Researcher: The surface this nanobody covers on a glyoxalase from Actinomycetes is made of two helices, with loops and strand edges beside them.

The target sequence, possibly one domain of the protein, is: MTSFAAVSVVTHDMAAAIDFYSCLGLRLASGGPTDDHVEFDGEGVRLMLDTETLISQLDPTWRRPTGGHAIALAFQCSAPAEVDALFEALTTLGAKAKQQPWNAFWGQRYASVLDMDGNQVDLFCPL

The starting binder is: EVQLVESGGGLVQAGGSLRLSCVASGITLSTYYVAWYRQPPGNERDWVATIIKDIPVYADSVKGRFTVSRDNAKNTLYLQMNSLEPEDTATYYCWDQNARIWGQGTLVTVSS

What sits where?

Modeller: Numbering runs sequentially along each chain, with no antibody scheme. The binder's CDR1 meets the target helix carrying Asp19, Ser22 and Cys23. CDR2 and framework Trp47 lie along the largely nonpolar face of the target helix from Ala81 to Leu93, and CDR3 reaches the loop around Gly25. Every structure and every gain, loss or tie here is computed, not measured. Each variant is compared with its parent, the best design so far.

Researcher: How does the Y33E and I55S variant stack up against the starting design?

Modeller: Far behind it, in the prediction. In the parent, binder Tyr33 hydrogen-bonds to target Glu82, and Ile55 rests against target Ala89, Thr92 and Leu93. The variant has no reliable docked arrangement. Placing an acid near Glu82 and shrinking a hydrophobic side chain could both hurt, but their effects cannot be separated.

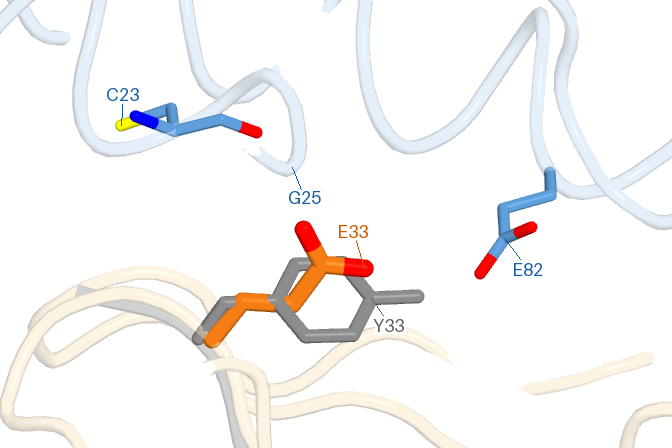
Y33E near target Cys23, Gly25 and Glu82, with the old side chain gray, the new one orange and target residues blue. Each close-up shows one of several predicted models, with close polar atoms joined by dashes; the text follows the consensus of the predictions, so the two can differ.

Researcher: Does binding get worse or better with Y32E?

Modeller: Much worse, most likely. Binder Tyr32 hydrogen-bonds to target Asp19 and lies against Asp19, Ser22 and Cys23. With glutamate, the binder cannot be placed with confidence. Presumably losing the ring and bringing a negative charge up to Asp19 both cost something.

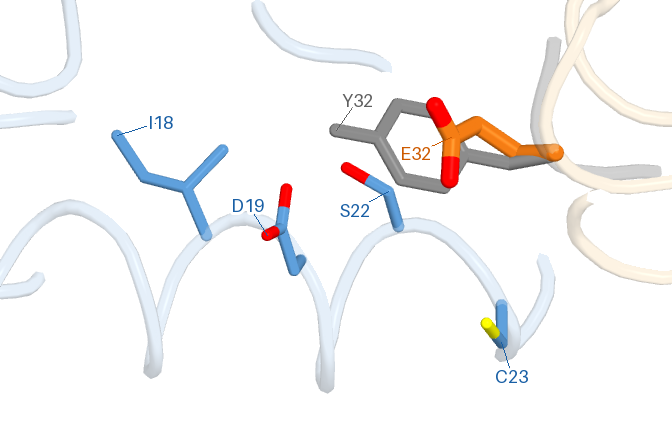
Y32E beside target Ile18, Asp19, Ser22 and Cys23.

Researcher: Does Q97M favour binding or disfavour it?

Modeller: It is predicted to disfavour it strongly. Gln97 in CDR3 hydrogen-bonds to the backbone of target Ser22, Gly25 and Leu26. Methionine still leans on Gly25 but makes none of those bonds. A polar amide may suit this exposed backbone better than a greasy side chain.

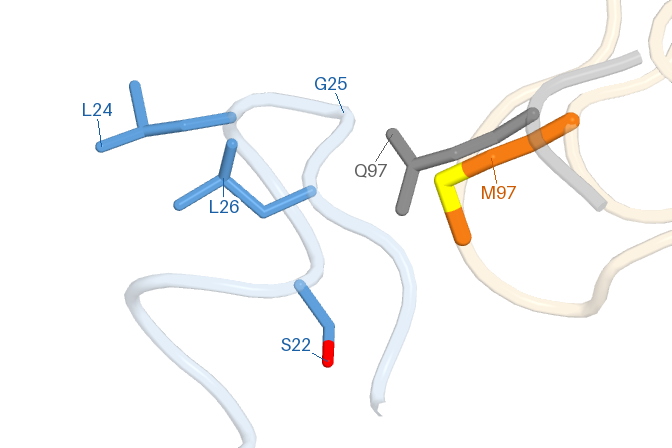
Q97M beside target Ser22, Leu24, Gly25 and Leu26.

Researcher: I only have budget for variants that improve binding. Does I52V with D54T qualify?

Modeller: It qualifies; predicted binding goes up, and this becomes the parent. In CDR2, Val52 keeps isoleucine's contacts with target Cys23, Leu86 and Ala89. Asp54 has no steady contact, while Thr54 grazes target Leu93. Binder Lys53 also reaches Cys23 and Arg100 gains a salt bridge to target Glu43, though Gln97 loses its bond to Ser22. The loop may settle better on this nonpolar patch, but neither substitution can take the credit alone.

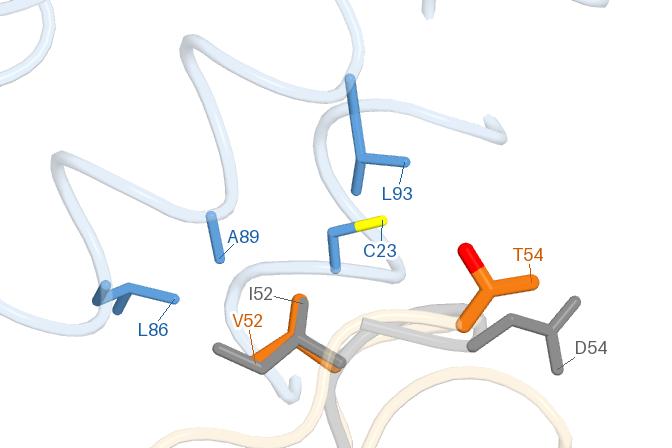
I52V and D54T with target Cys23, Leu86, Ala89 and Leu93.

Researcher: Weaker or stronger: the binder with Q97N?

Modeller: Stronger, as modelled, so Asn97 is carried forward. Glutamine hydrogen-bonds to the target's Gly25 backbone and presses on Gly25 and Leu26. The shorter amide only brushes Ser22, Gly25, Leu26 and Arg27, and binder Lys53 leaves Cys23. These contacts do not explain the gain.

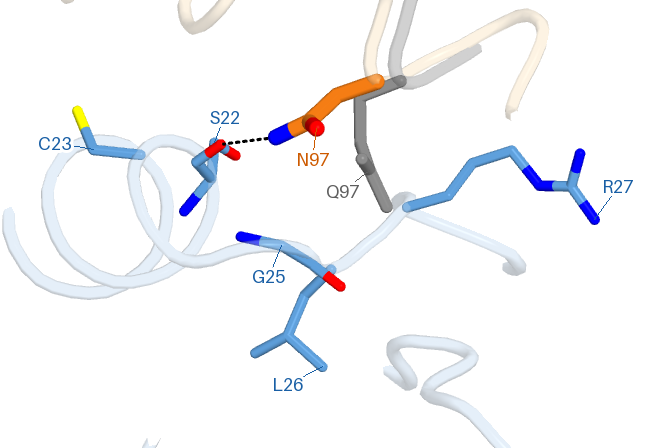
Q97N among target Ser22, Cys23, Gly25, Leu26 and Arg27.

Researcher: How does Y33W with R100H compare with this parent?

Modeller: It is predicted to fall behind. Trp33 trades tyrosine's hydrogen bond to target Glu82 for packing against Cys23, Leu24, Gly25 and Leu86. His100 still touches target Arg27 but lacks arginine's Glu43 salt bridge and Gly25 backbone bond. Binder Tyr37 also loses its bond to target Ser78. The added packing apparently fails to repay the polar losses.

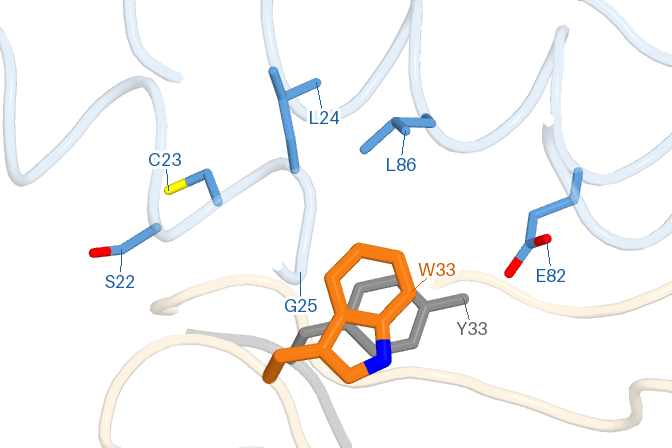
Y33W with target Ser22, Cys23, Leu24, Gly25, Glu82 and Leu86.

Researcher: Is binding worse or better with A99D?

Modeller: Worse, most likely. Ala99 in CDR3 just brushes target Arg27. Aspartate might be expected to pair with that arginine, yet it makes no lasting contact, and binder Asn97 actually gains a bond to the Gly25 backbone. The contacts leave the decline unexplained.

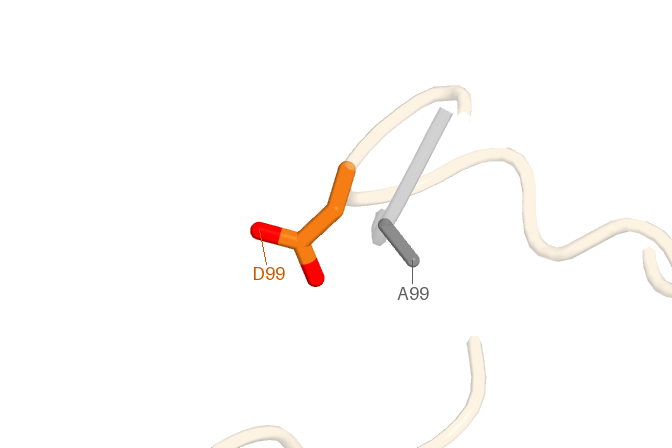
A99D, with no target residue close enough to be drawn.

Researcher: Do N97D and A99G together favour binding or disfavour it?

Modeller: They disfavour it, by the prediction. Asp97 keeps only a faint contact with target Gly25, and Gly99 gives up alanine's touch on Arg27. Aspartate cannot donate a hydrogen bond to backbone carbonyls, and glycine may loosen CDR3, so either could be responsible.

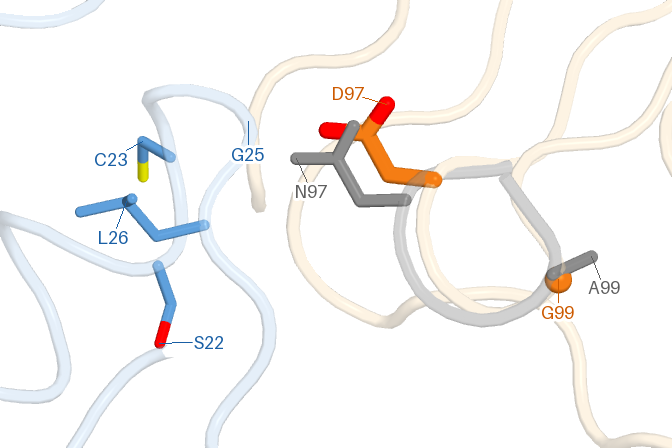
N97D and A99G with target Ser22, Cys23, Gly25 and Leu26.

Researcher: Does V57G with N97Q earn a place in my budget?

Modeller: It does; computed binding goes up, making this the new parent. Val57 in CDR2 rests on target Ala85, which glycine hardly reaches, while the restored Gln97 sits against Gly25. Binder Trp47 adds contact with target Ala79, Lys53 regains Cys23, and Arg100 draws near the like-charged Arg27. Removing valine may let the binder reseat itself, particularly as asparagine beat glutamine earlier, but V57G is not tested alone.

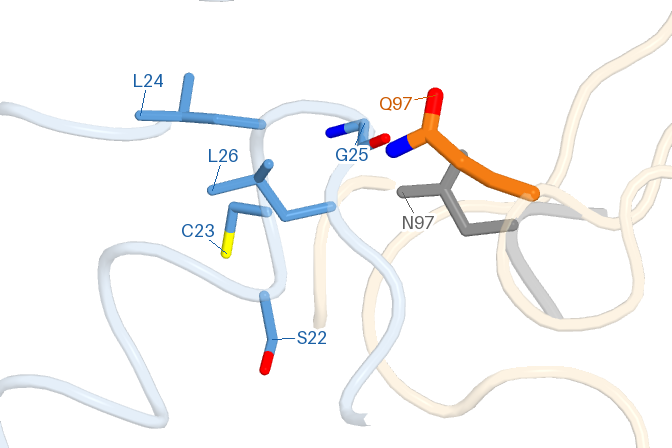
N97Q beside target Ser22, Cys23, Leu24, Gly25 and Leu26.

Researcher: Weaker or stronger with V52I and R100K?

Modeller: Neither, in the prediction, so the parent stays. Ile52 covers the same target residues as valine. The parent's Arg100 forms salt bridges with target Asp41 and Glu43, bonds to the backbone of Gly25 and Asp41, and lies against Arg27. Lysine keeps just the Glu43 bridge. Binder Asn98 gains backbone bonds to target Ser22 and Leu26, which may compensate.

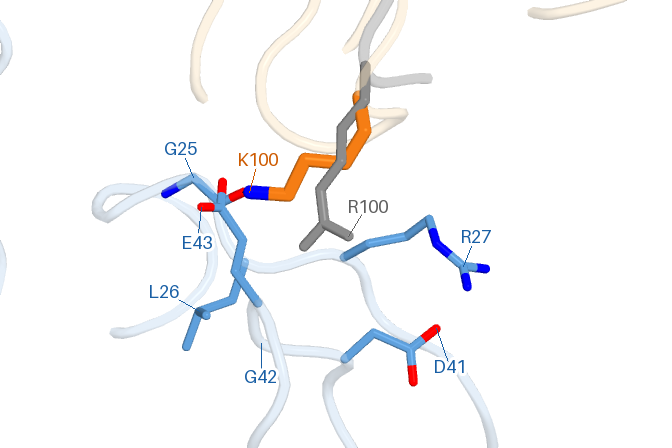
R100K with target Gly25, Leu26, Arg27, Asp41, Gly42 and Glu43.

Researcher: How does R100K alone stack up against the parent?

Modeller: Roughly level, as computed, and it is not kept. Here lysine only skims target Gly25 and Glu43, while binder Tyr33 and Asn98 pick up contacts. Arginine's full network thus seems dispensable, at least while the positive charge remains. The two ties also suggest that isoleucine versus valine at binder position 52 matters little here.

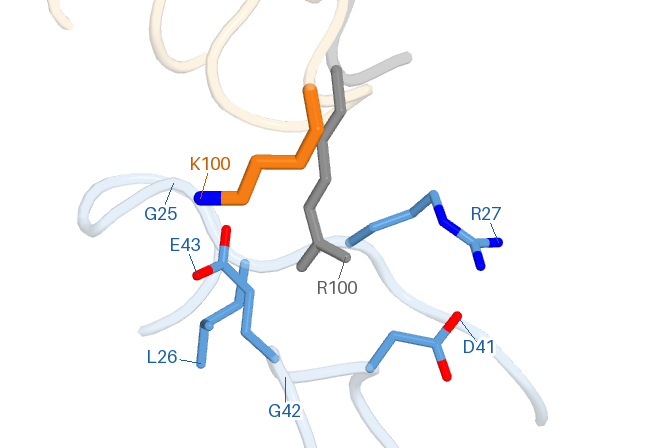
R100K near target Gly25 to Arg27 and Asp41 to Glu43.

Researcher: Does binding get worse or better with Y33W and R100E?

Modeller: Far worse, most likely. Glu100 forms a salt bridge with target Arg27, but loses arginine's bridges to the two acids and sits close to Asp41, where repulsion is plausible. Trp33 touches Gly25 instead of bonding to Glu82, and binder Tyr37 comes away from target Ser78. Both Trp33 variants lose the Ser78 bond, although both also alter position 100.

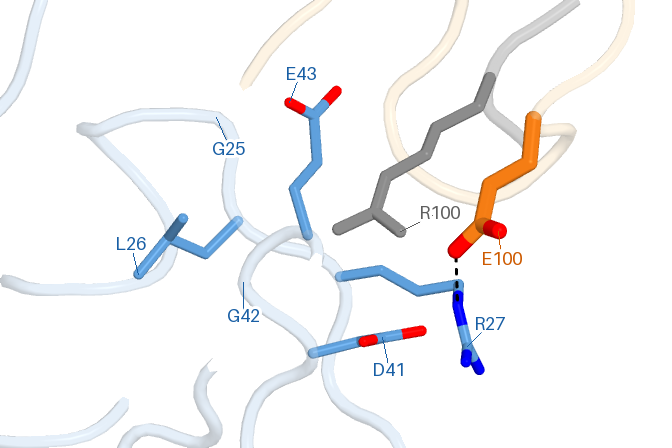
R100E with target Gly25, Leu26, Arg27, Asp41, Gly42 and Glu43.

Researcher: Does I55M favour binding or disfavour it?

Modeller: It disfavours it sharply, in the prediction. Binder Ile55 spans target Ala89, Thr92 and Leu93, whereas methionine reaches only Ala89. Across the interface, Arg100 loses its hold on target Asp41. Being hydrophobic is apparently not enough: the branched shape probably fits this helix and helps position the whole binder.

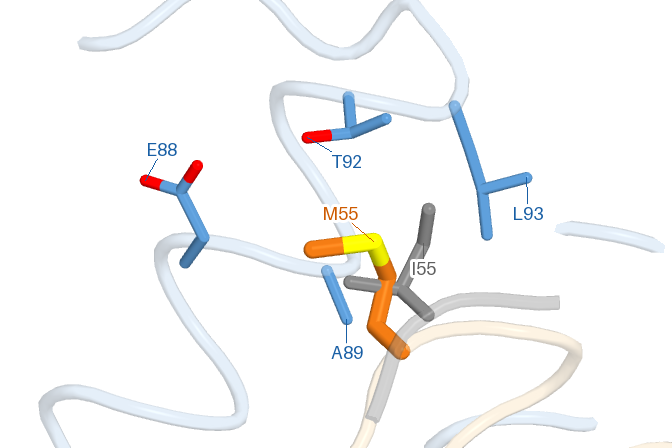
I55M against target Glu88, Ala89, Thr92 and Leu93.

Researcher: On the same budget, does Y32D with Q97H qualify?

Modeller: It doesn't; predicted binding goes down steeply. Of tyrosine's partners, Asp32 retains only target Ser22. His97 keeps the Gly25 contact and adds a backbone hydrogen bond, but binder Arg100 loses its bridge to Asp41. The result echoes Y32E, pointing to an acid near Asp19, though histidine may contribute.

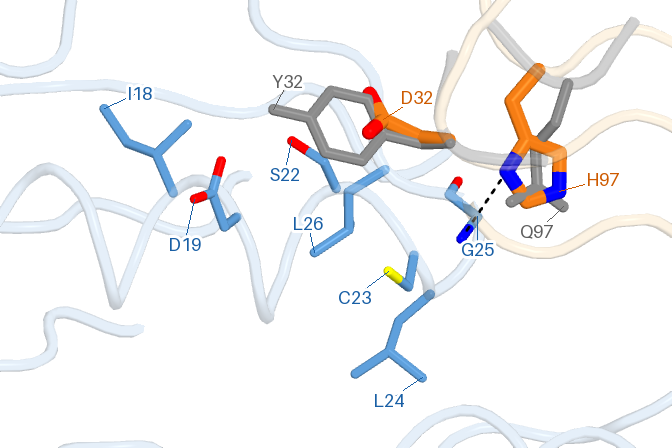
Q97H and Y32D with target Ile18, Asp19 and Ser22 through Leu26.

Researcher: Weaker or stronger: the binder with Q97R and N98R?

Modeller: Much weaker, as modelled. Arg97 lies on target Gly25 as glutamine does. Asn98 lightly touches target Arg27 and Leu28, while Arg98 presses against Arg27. Binder Arg100 loses its Gly25 bond and Arg27 packing. Crowding more positive charge around the target's arginine may displace CDR3.

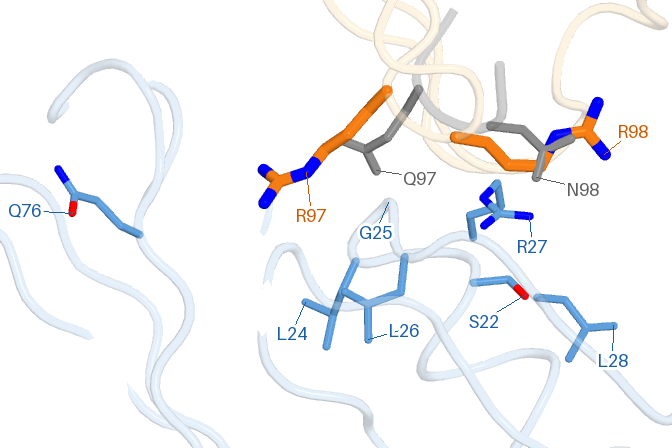
Q97R and N98R near target Ser22, Leu24 through Leu28, and Gln76.

Researcher: Where does N98L with A99P stand against the parent?

Modeller: Behind it, by the prediction. Leu98 makes firmer contact with target Arg27 than asparagine does, but Pro99 loses alanine's light touch there. Binder Arg100 gives up its Arg27 packing and Asp41 backbone bond. Proline's rigid backbone could reshape the loop, though leucine's share is unknown.

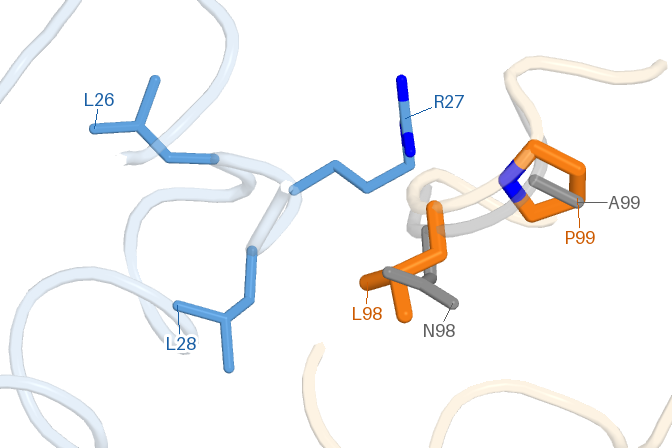
N98L and A99P beside target Leu26, Arg27 and Leu28.

Researcher: Worse or better with Y32R?

Modeller: Worse, most likely. Arg32 replaces tyrosine's hydrogen bond to target Asp19 with a salt bridge and still rests on Ser22 and Cys23. However, binder Val52 leaves target Leu86, and Arg100 loses its Gly25 bond and Glu43 bridge. A complementary charge seems a poor replacement for the ring's fit.

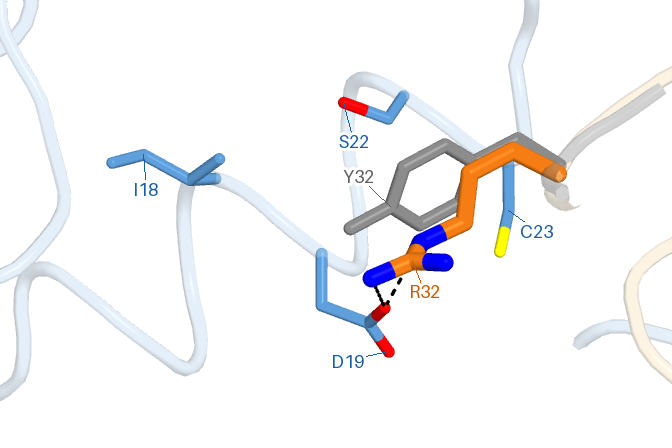
Y32R beside target Ile18, Asp19, Ser22 and Cys23.

Researcher: Do Y32L and R100G favour binding or disfavour it?

Modeller: They are predicted to disfavour it heavily. Leu32 preserves packing on target Asp19, Ser22 and Cys23, but cannot make tyrosine's hydrogen bond. Gly100 loses all of arginine's steady contacts, and binder Tyr37 parts from target Ser78. Polar anchors vanish at both substituted sites, so the blame cannot be divided.

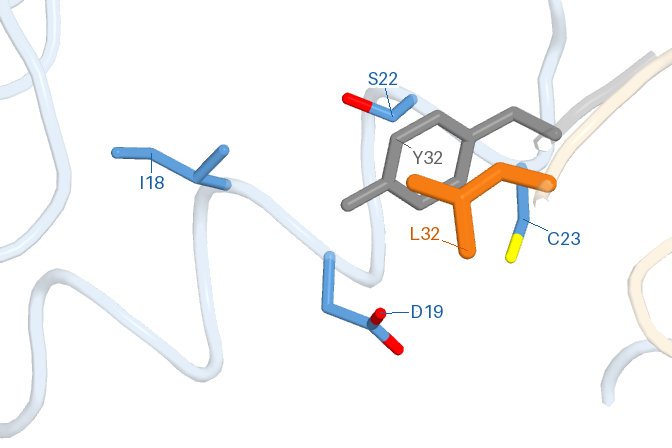
Y32L against target Ile18, Asp19, Ser22 and Cys23.

Researcher: Which design is best overall?

Modeller: The one carrying I52V, D54T and V57G, with position 97 back at glutamine. It is predicted to bind far better than the start, with a confidently modelled interface.

Its sequence is: EVQLVESGGGLVQAGGSLRLSCVASGITLSTYYVAWYRQPPGNERDWVATIVKTIPGYADSVKGRFTVSRDNAKNTLYLQMNSLEPEDTATYYCWDQNARIWGQGTLVTVSS

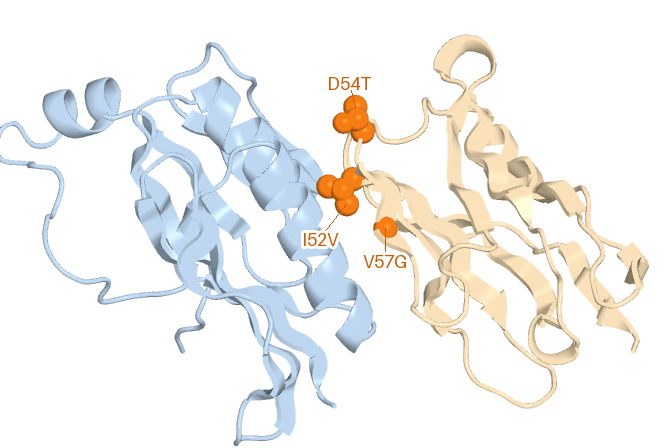
The final complex, with the target pale blue, the binder pale orange and side chains differing from the start as orange spheres.

Researcher: What does this target want from a binder?

Modeller: The predictions favour tyrosine at binder position 32, offering both a ring and a hydroxyl to the Asp19 helix, with Lys53 also pairing with Asp19. On the other helix they favour branched hydrophobic residues: Ile55 over Ala89, Thr92 and Leu93, and valine or isoleucine at 52. Thr54 and Gly57 belong to the best design, though neither is isolated. Binder Tyr33 and Tyr37 supply hydrogen bonds to target Glu82 and Ser78, and Trp47 covers the nearby alanines.

In CDR3, they favour a neutral amide at 97 against target Gly25, alanine at 99, and arginine or lysine at 100 near target Asp41 and Glu43. They argue against acids at binder positions 32 and 99, methionine at 55 or 97 and, from paired substitutions only, replacing Tyr33, removing the positive charge at 100 or adding arginines near target Arg27. A new salt bridge or extra packing is no assurance of better predicted binding when contacts elsewhere are lost.